The target was the GTP-dependent dephospho-CoA kinase from Methanonatronarchaeia, or possibly one domain of it: MTYRLKKELRPKLKKPLGRLYEDGEKSVKEVLDEKGSSKLATVGDVTTHNLLKQDVNPDLAIVDGRVMRKEASEDIKKTIGSWEHSVIAVENPAGHITSELIDAVKEGLDSDSPTLISVDGEEDLAVLPVALYAPEGYIVLYGQPKEGLVSVRVDSDCKNKVKSFMNLMEEI

The starting design was a 76-residue minibinder: MAIDRLLELLRYMGGLPFPNIYFRRRYVYKEFREGGLYKLAVARRGPRPEYRVVRAARTLEEFLAAVREVIEEAER

Co-folded model of the target and the binder:
């Protein structure tokens, strides 16, 4: 099942799925220390890059595939290269959650090794299937540019919010 | 995803110790190292994909050529 975002739903995406930490309020490492030892996913290039620069390796990272190409900055390539991981490659057009992306997320969450999902297209909606399919207790980090870092502890309330939002999307 | 972009990713990942997976429209492809060879396995997408190894190569460049052939054949 592939989902397509209706334009009128975009404002609802601005409401964070978890706690918003404003820029400068806490570092990524401080946020993780408060949450204890948990499995960790990141969504977005900036969030993933910042985590890796602080020597915190996620169990799953979902990024724009352009960061894996020769045109990407040397800083980003060095940072991702310092992290030992397997790769799952998938296409996901803007405004969609494709069945391919959902399968990639499930595979990455089930993997015994650290995994990077390289998305050709737009990766930001992947936070929804990650939260939906991750086991309870999983931590998901994503950034809201100009606002800060969002931290989600996956629980039943979080999953219900994600299910409700995805039910409003067009199924195609 | 354009095959050329996928092959760029494969070049980046060709020495990684873990399997790599490519989800495409009809098929899912798995790359891994075994017995000193690069191996490519293919399955039809589904809840329980049944992978079958279809190519093996000694070098990365031979492997990338094989990956291109397999995907082009499968997806005509």
């Amino acid at each position: 099942m592939t989902y397509r975002l209706k334009k009128e739903l975009r404002p609802k995406l601005k409401k964070p799925l978890g706690r918003l930490y404003e820029d400068g309020e806490k570092s990524v490492k401080e946020v993780l220390d408060e949450k204890g030892s948990s499995k960790l996913a990141t969504v977005g290039d900036v969030t993933t890059h910042n985590l890796l620069k602080q020597d915190v390796n996620p169990d799953l990272a979902i990024v724009d595939g352009r960061v894996m190409r020769k045109e990407a900055s040397e800083d980003i390539k060095k940072t991702i290269g310092s992290w030992e991981h397997s790769v799952i490659a998938v296409e996901n057009p803007a405004g969609h959650i494709t069945s391919e992306l959902i399968d990639a997320v499930k595979e990455g969450l089930d993997s015994d090794s650290p995994t990077l999902i390289s998305v050709d297209g737009e990766e930001d909606l992947a936070v929804l299937p990650v939260a939906l399919y991750a086991p309870e207790g999983y931590i998901v980090l994503y950034g809201q540019p100009k606002e800060g870092l969002v931290s989600v502890r996956v629980d039943s309330d979080c999953k219900n919010k994600v299910k409700s939002f995805m039910n409003l999307m067009e199924e195609i | 995803m354009a095959i050329d972009r996928l092959l760029e990713l494969l070049r980046y990942m060709g020495g990684l110790p873990f399997p790599n997976i490519y989800f495409r429209r009809r098929y899912v492809y798995k790359e891994f190292r075994e017995g000193g060879l690069y191996k490519l396995a293919v399955a039809r997408r589904g809840p329980r994909p049944e992978y079958r190894v279809v190519r093996a190569a000694r070098t990365l460049e031979e492997f990338l050529a094989a990956v291109r052939e397999v995907i082009e054949e499968a997806e005509r």

The site centered on a target strand running from Ser86 to Glu91, which paired with the binder's first strand. On one side lay the target's Met68, His85 and Asp120, and on the other a helix carrying the acidic Glu100, Asp103 and Glu107. Every structure and every shift in binding here was computed by a predictive model, not measured. Each variant made one change to the best binder so far, which we'll call the template.

We began with asparagine 20 to methionine, in the binder's strand, where the asparagine hydrogen-bonded to the backbone of the target's Val87. Carrying this change, the binder was predicted to bind better, and it became the template. Met20 packed against Val87, while the binder's Phe18 lost touch with the target's Ser113. A flexible, nonpolar side chain apparently suited the valine better than an amide did.

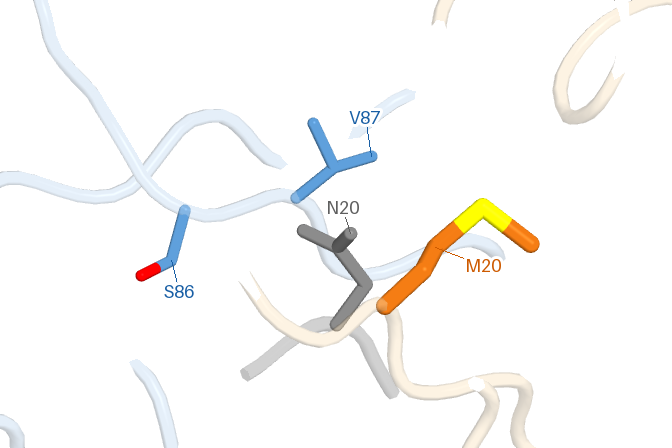
Asparagine 20 to methionine beside Ser86 and Val87, with the old side chain gray, the new one orange and the target's residues blue. Each close-up shows one of several predicted models, with close polar atoms joined by dashes; some don't hold up in repeat predictions, and the text doesn't count them.

Next came methionine 20 to tyrosine, replacing that same contact with the target's Val87. This made for a much worse predicted binder, and methionine stayed. The model could not place the binder with confidence, so there were no new contacts to read. Perhaps a rigid ring could not fit where a bendable chain had.

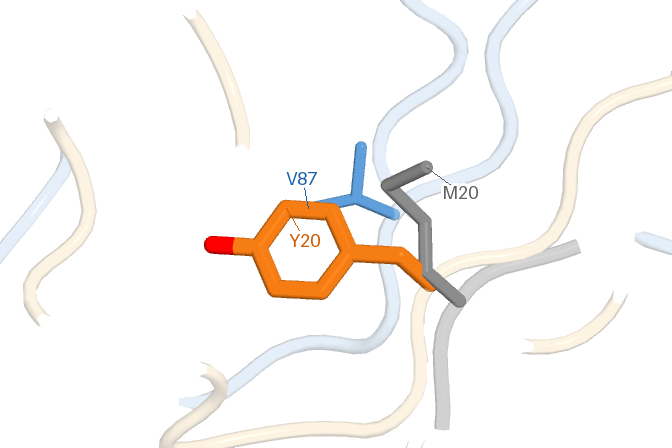
Methionine 20 to tyrosine, near the target's Val87.

In the binder's first helix, methionine 13 to tyrosine altered another residue resting on the target's Val87. The prediction was that it favored complex formation, so it joined the template. Tyr13 kept the valine contact and both packed against and hydrogen-bonded to the target's His85, while the binder's Tyr12 gained a bond to the backbone of the target's Lys77. A ring tipped with a hydroxyl plausibly served the nonpolar and polar neighbors at once.

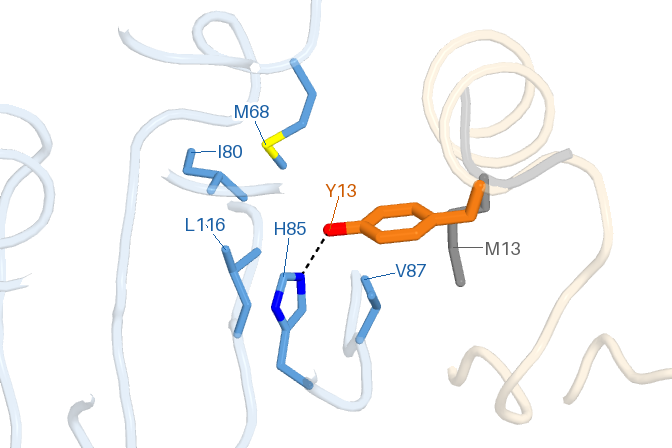
Methionine 13 to tyrosine, with the target's Met68, His85 and Val87.

Phenylalanine 18 to glutamine changed a loop residue lying against the target's Glu84 and His85. The computed verdict was stabilizing for binding, and the change was carried forward. Gln18 hydrogen-bonded to the target's Glu84 and Ser86 and packed on His85 and Ser86, although the binder's Tyr12 lost its new bond. This polar patch probably preferred an amide, which can donate and accept hydrogen bonds, to a bare ring.

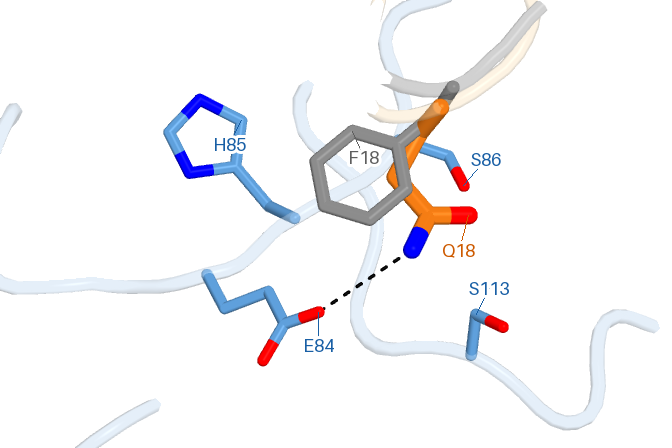
Phenylalanine 18 to glutamine, facing the target's Glu84, His85 and Ser86.

Alanine 2 to valine enlarged a helix residue that sat against the target's Glu91. Versus the template, this variant was predicted to be the weaker binder, and it was dropped. Val2 only grazed the target's Glu91 and Asp120. The binder's Arg24 gained a salt bridge to Glu91, but its Leu9 left the target's Ser118. The branched side chain may have nudged the helix out of position.

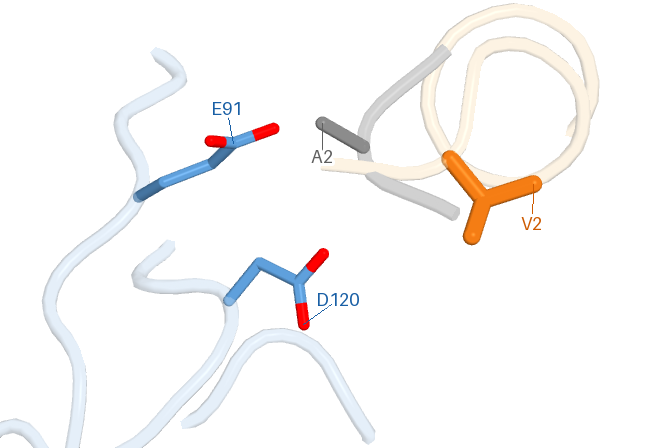
Alanine 2 to valine, near the target's Glu91 and Asp120.

Proline 17 to arginine involved a loop residue with no lasting target contact in the template. When it was introduced, predicted binding declined sharply. The arginine found no partner either, and losses elsewhere included the bond from the binder's Gln18 to the target's Glu84. Proline restricts the backbone, so it may have been holding this loop in shape.

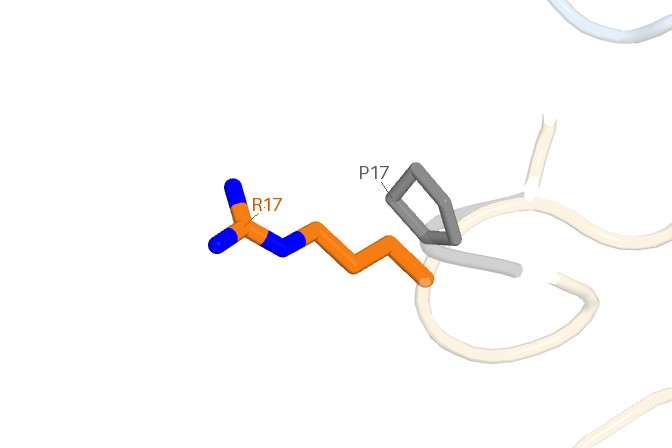
Proline 17 to arginine, with no target residue close enough to draw.

Isoleucine 21 to methionine came at a strand position that made backbone hydrogen bonds with the target's Val87 and Ala89 and packed on Ile88 and Glu107. With methionine, the binder was about unchanged in predicted binding, so the template stood. All those contacts survived, though the binder's Arg45 lost its salt bridge to the target's Glu100. Either nonpolar side chain seemed adequate.

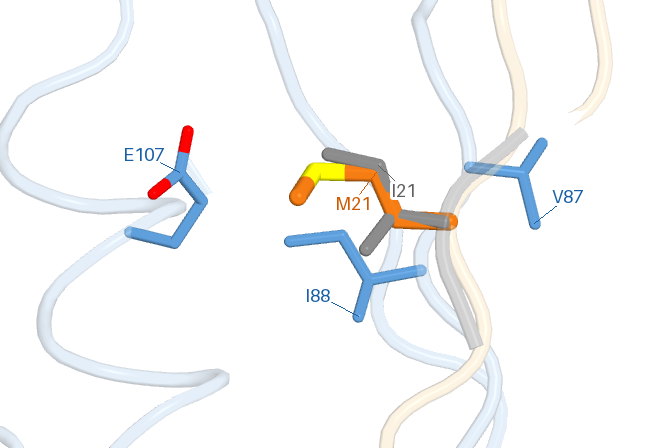
Isoleucine 21 to methionine, alongside the target's Val87, Ile88 and Glu107.

Arginine 26 to asparagine fell in the loop after the strand and had no steady target contact to disturb. It gave a far worse binder in the prediction. Asn26 also stayed clear of the target, while packing shifted at the distant first helix, with the binder's Ala2, Arg5 and Leu9 each losing a contact. Nothing at position 26 itself explained the drop.

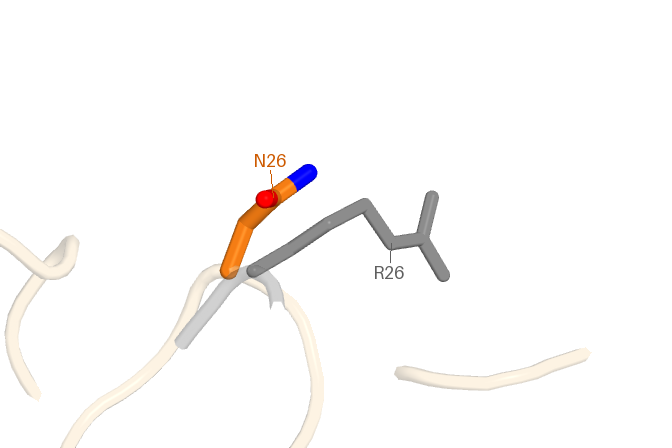
Arginine 26 to asparagine, with no target residue within drawing range.

In the same loop, arginine 24 to tyrosine replaced a residue that just brushed the target's Glu91 and Glu100. It was expected to strongly disfavor complex formation. Tyr24 did pack on Glu91, and the binder's Phe23 reached Glu100, but its Gln18 lost the bond to the target's Ser86. A positive charge near two glutamates may have mattered more than the added packing.

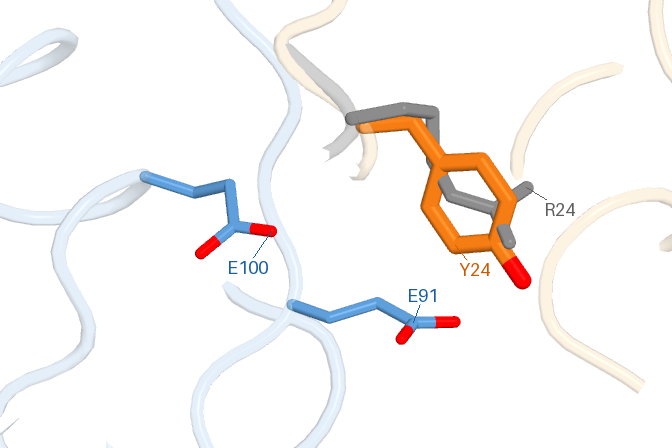
Arginine 24 to tyrosine, near the target's Glu91 and Glu100.

Isoleucine 3 to valine trimmed a helix residue that made no regular contact with the target. The model's verdict was roughly neutral for binding, and the template kept isoleucine. Val3 stayed out of the interface too, as one might expect of so conservative a swap.

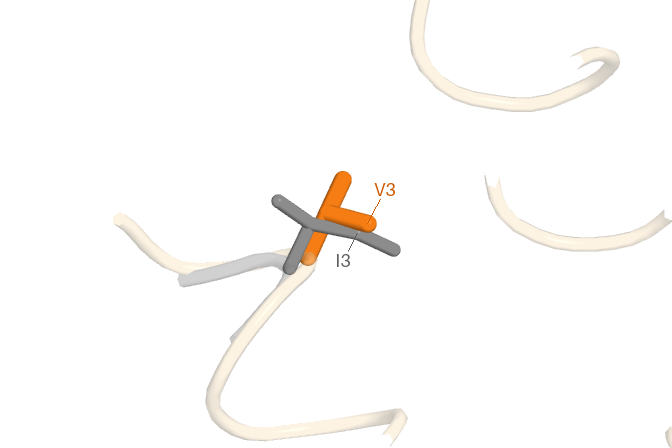
Isoleucine 3 to valine, with no target residue near enough to show.

Tyrosine 12 to arginine removed a helix ring that lay on the target's Met68. Beside the template, this was by far the weaker binder in the model. Arg12 left Met68 and only skimmed the target's Arg69, and losses elsewhere included the bond from the binder's Tyr13 to the target's His85. Giving up nonpolar packing while bringing like charges together was the likely cost.

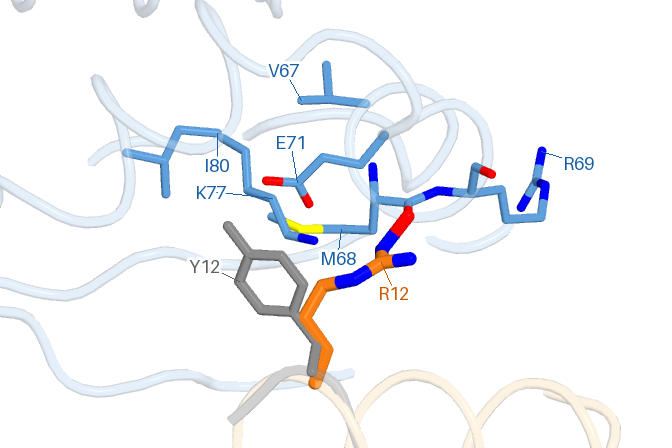
Tyrosine 12 to arginine, with the target's Met68, Arg69 and Glu71.

Arginine 25 to asparagine changed a loop residue linked to the target's Glu100 by a backbone hydrogen bond. Once it was in place, computed binding fell steeply. Asn25 held no steady contact, and the binder's Ala2, Leu9 and Gln18 each lost one. The arginine may have helped position the loop, or complemented the acidic surface nearby.

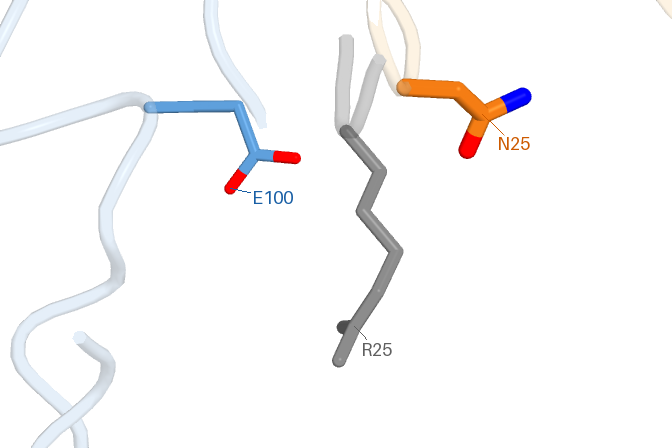
Arginine 25 to asparagine, beside the target's Glu100.

Tyrosine 13 to lysine revisited the residue that spanned the target's His85 and Val87. Carrying lysine, the binder was greatly impaired in predicted binding. Lys13 still touched Val87 but lost His85 entirely, and several contacts elsewhere went too. Methionine had also lacked the histidine contact, but lysine additionally put a charge beside nonpolar surface, which probably added to the penalty.

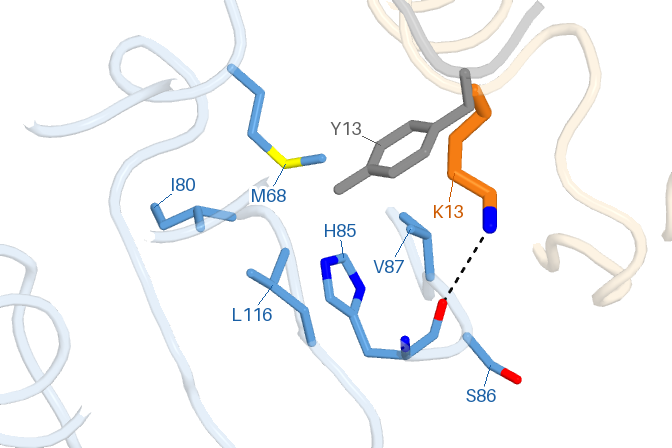
Tyrosine 13 to lysine, with the target's Met68, His85 and Val87.

Back in the strand, tyrosine 22 to lysine replaced a ring packed on the target's Ala89. That made for a much poorer binder, as modelled. No reliable placement on the target emerged, so any explanation was tentative. The ring may have covered the alanine and supported the strand in a way a charged chain could not.

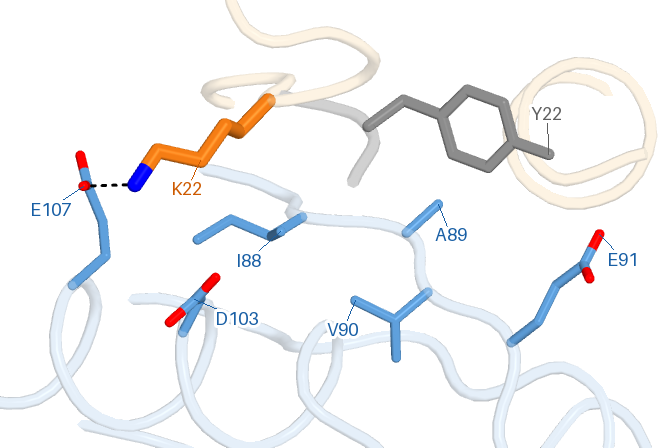
Tyrosine 22 to lysine, near the target's Ile88, Ala89 and Glu91.

Phenylalanine 23 to methionine altered a residue that paired its backbone with the target's Ala89 and packed on Ile88, Asp103, Ala104 and Glu107. It was predicted to leave complex formation largely unaffected, and was not adopted. Met23 kept the backbone pairing and rested on the target's Glu100, Asp103 and Ala104, with some contacts reshuffled elsewhere. Nonpolar bulk seemed sufficient here, even without a ring.

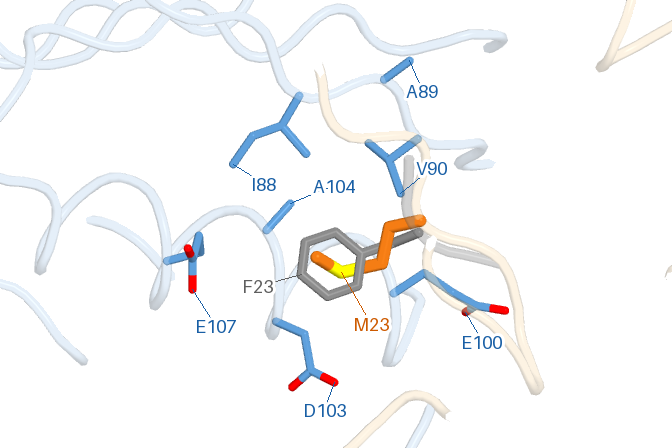
Phenylalanine 23 to methionine, among the target's Ile88, Glu100, Asp103, Ala104 and Glu107.

Leucine 9 to asparagine changed a helix residue nestled against the target's Met68 and Ser118. The predicted verdict was heavily destabilizing for binding. Asn9 hardly reached either partner, and the binder's Tyr13, Gln18 and Ile21 each lost a contact. A polar amide was presumably a poor substitute for leucine against methionine.

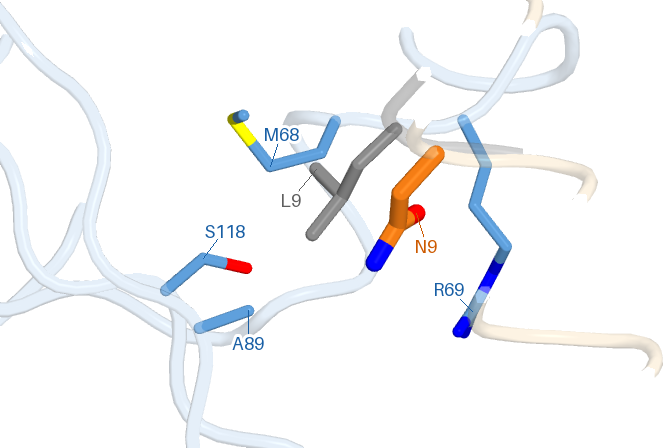
Leucine 9 to asparagine, with the target's Met68 and Ser118.

Proline 19 to asparagine came just ahead of the strand, where the proline lightly touched the target's Ser86 and Val87. Compared with the template, this variant was predicted to bind more weakly. Asn19 made the same faint contacts, while the binder's Gln18 traded its bond to the target's Glu84 for one to the backbone of His85. A looser loop may have aimed the glutamine less well.

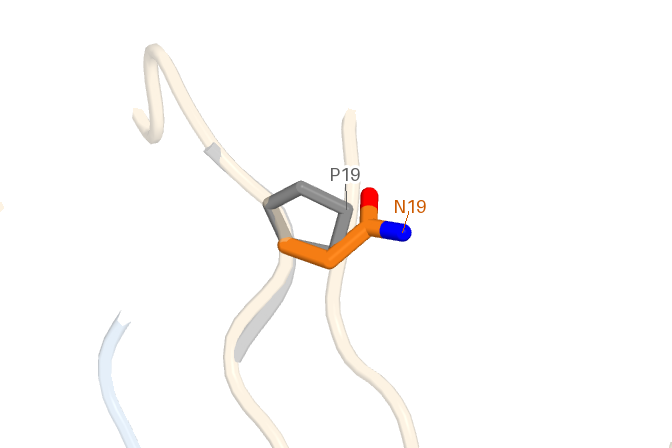
Proline 19 to asparagine, with no target residue drawn at this distance.

The best design overall therefore combined asparagine 20 to methionine, methionine 13 to tyrosine and phenylalanine 18 to glutamine. Its interface was modelled with confidence, and its predicted binding was far better than the starting design's: MAIDRLLELLRYYGGLPQPMIYFRRRYVYKEFREGGLYKLAVARRGPRPEYRVVRAARTLEEFLAAVREVIEEAER

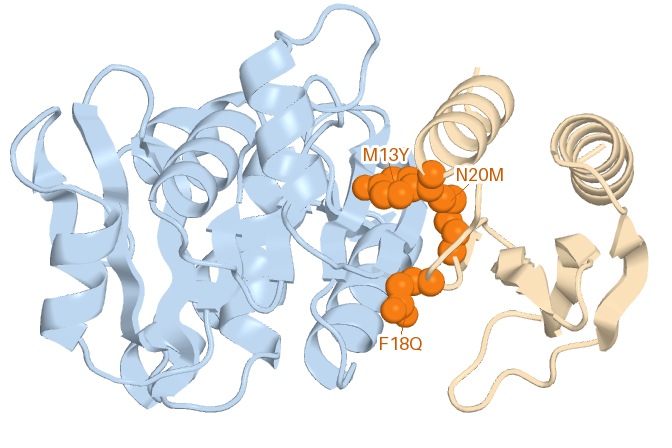
The whole final complex, with the target pale blue, the binder pale orange and side chains that differ from the start as orange spheres.

So what did this target want? The predictions favored a binder strand paired with the target's Val87 and Ala89, with flexible, nonpolar Met20, aromatic Tyr22, and sizable nonpolar side chains at 21 and 23, where methionine also served. From the binder's helix, they favored a small residue at 2, Leu9 and Tyr12 against the target's Met68, and Tyr13 bridging the target's Val87 and His85. At 18 they favored a hydrogen-bonding amide for the target's Glu84 and Ser86. The binder's Arg5 met the target's Asp120, and its Arg45 formed salt bridges with Glu100 and Asp103, though neither was varied.

The predictions argued against tyrosine at binder position 20, a polar amide at 9, and positive charges at 12, 13 or 22. They also favored keeping the prolines at 17 and 19 and the arginines at 24 to 26, which appeared to matter despite making little direct contact with the target.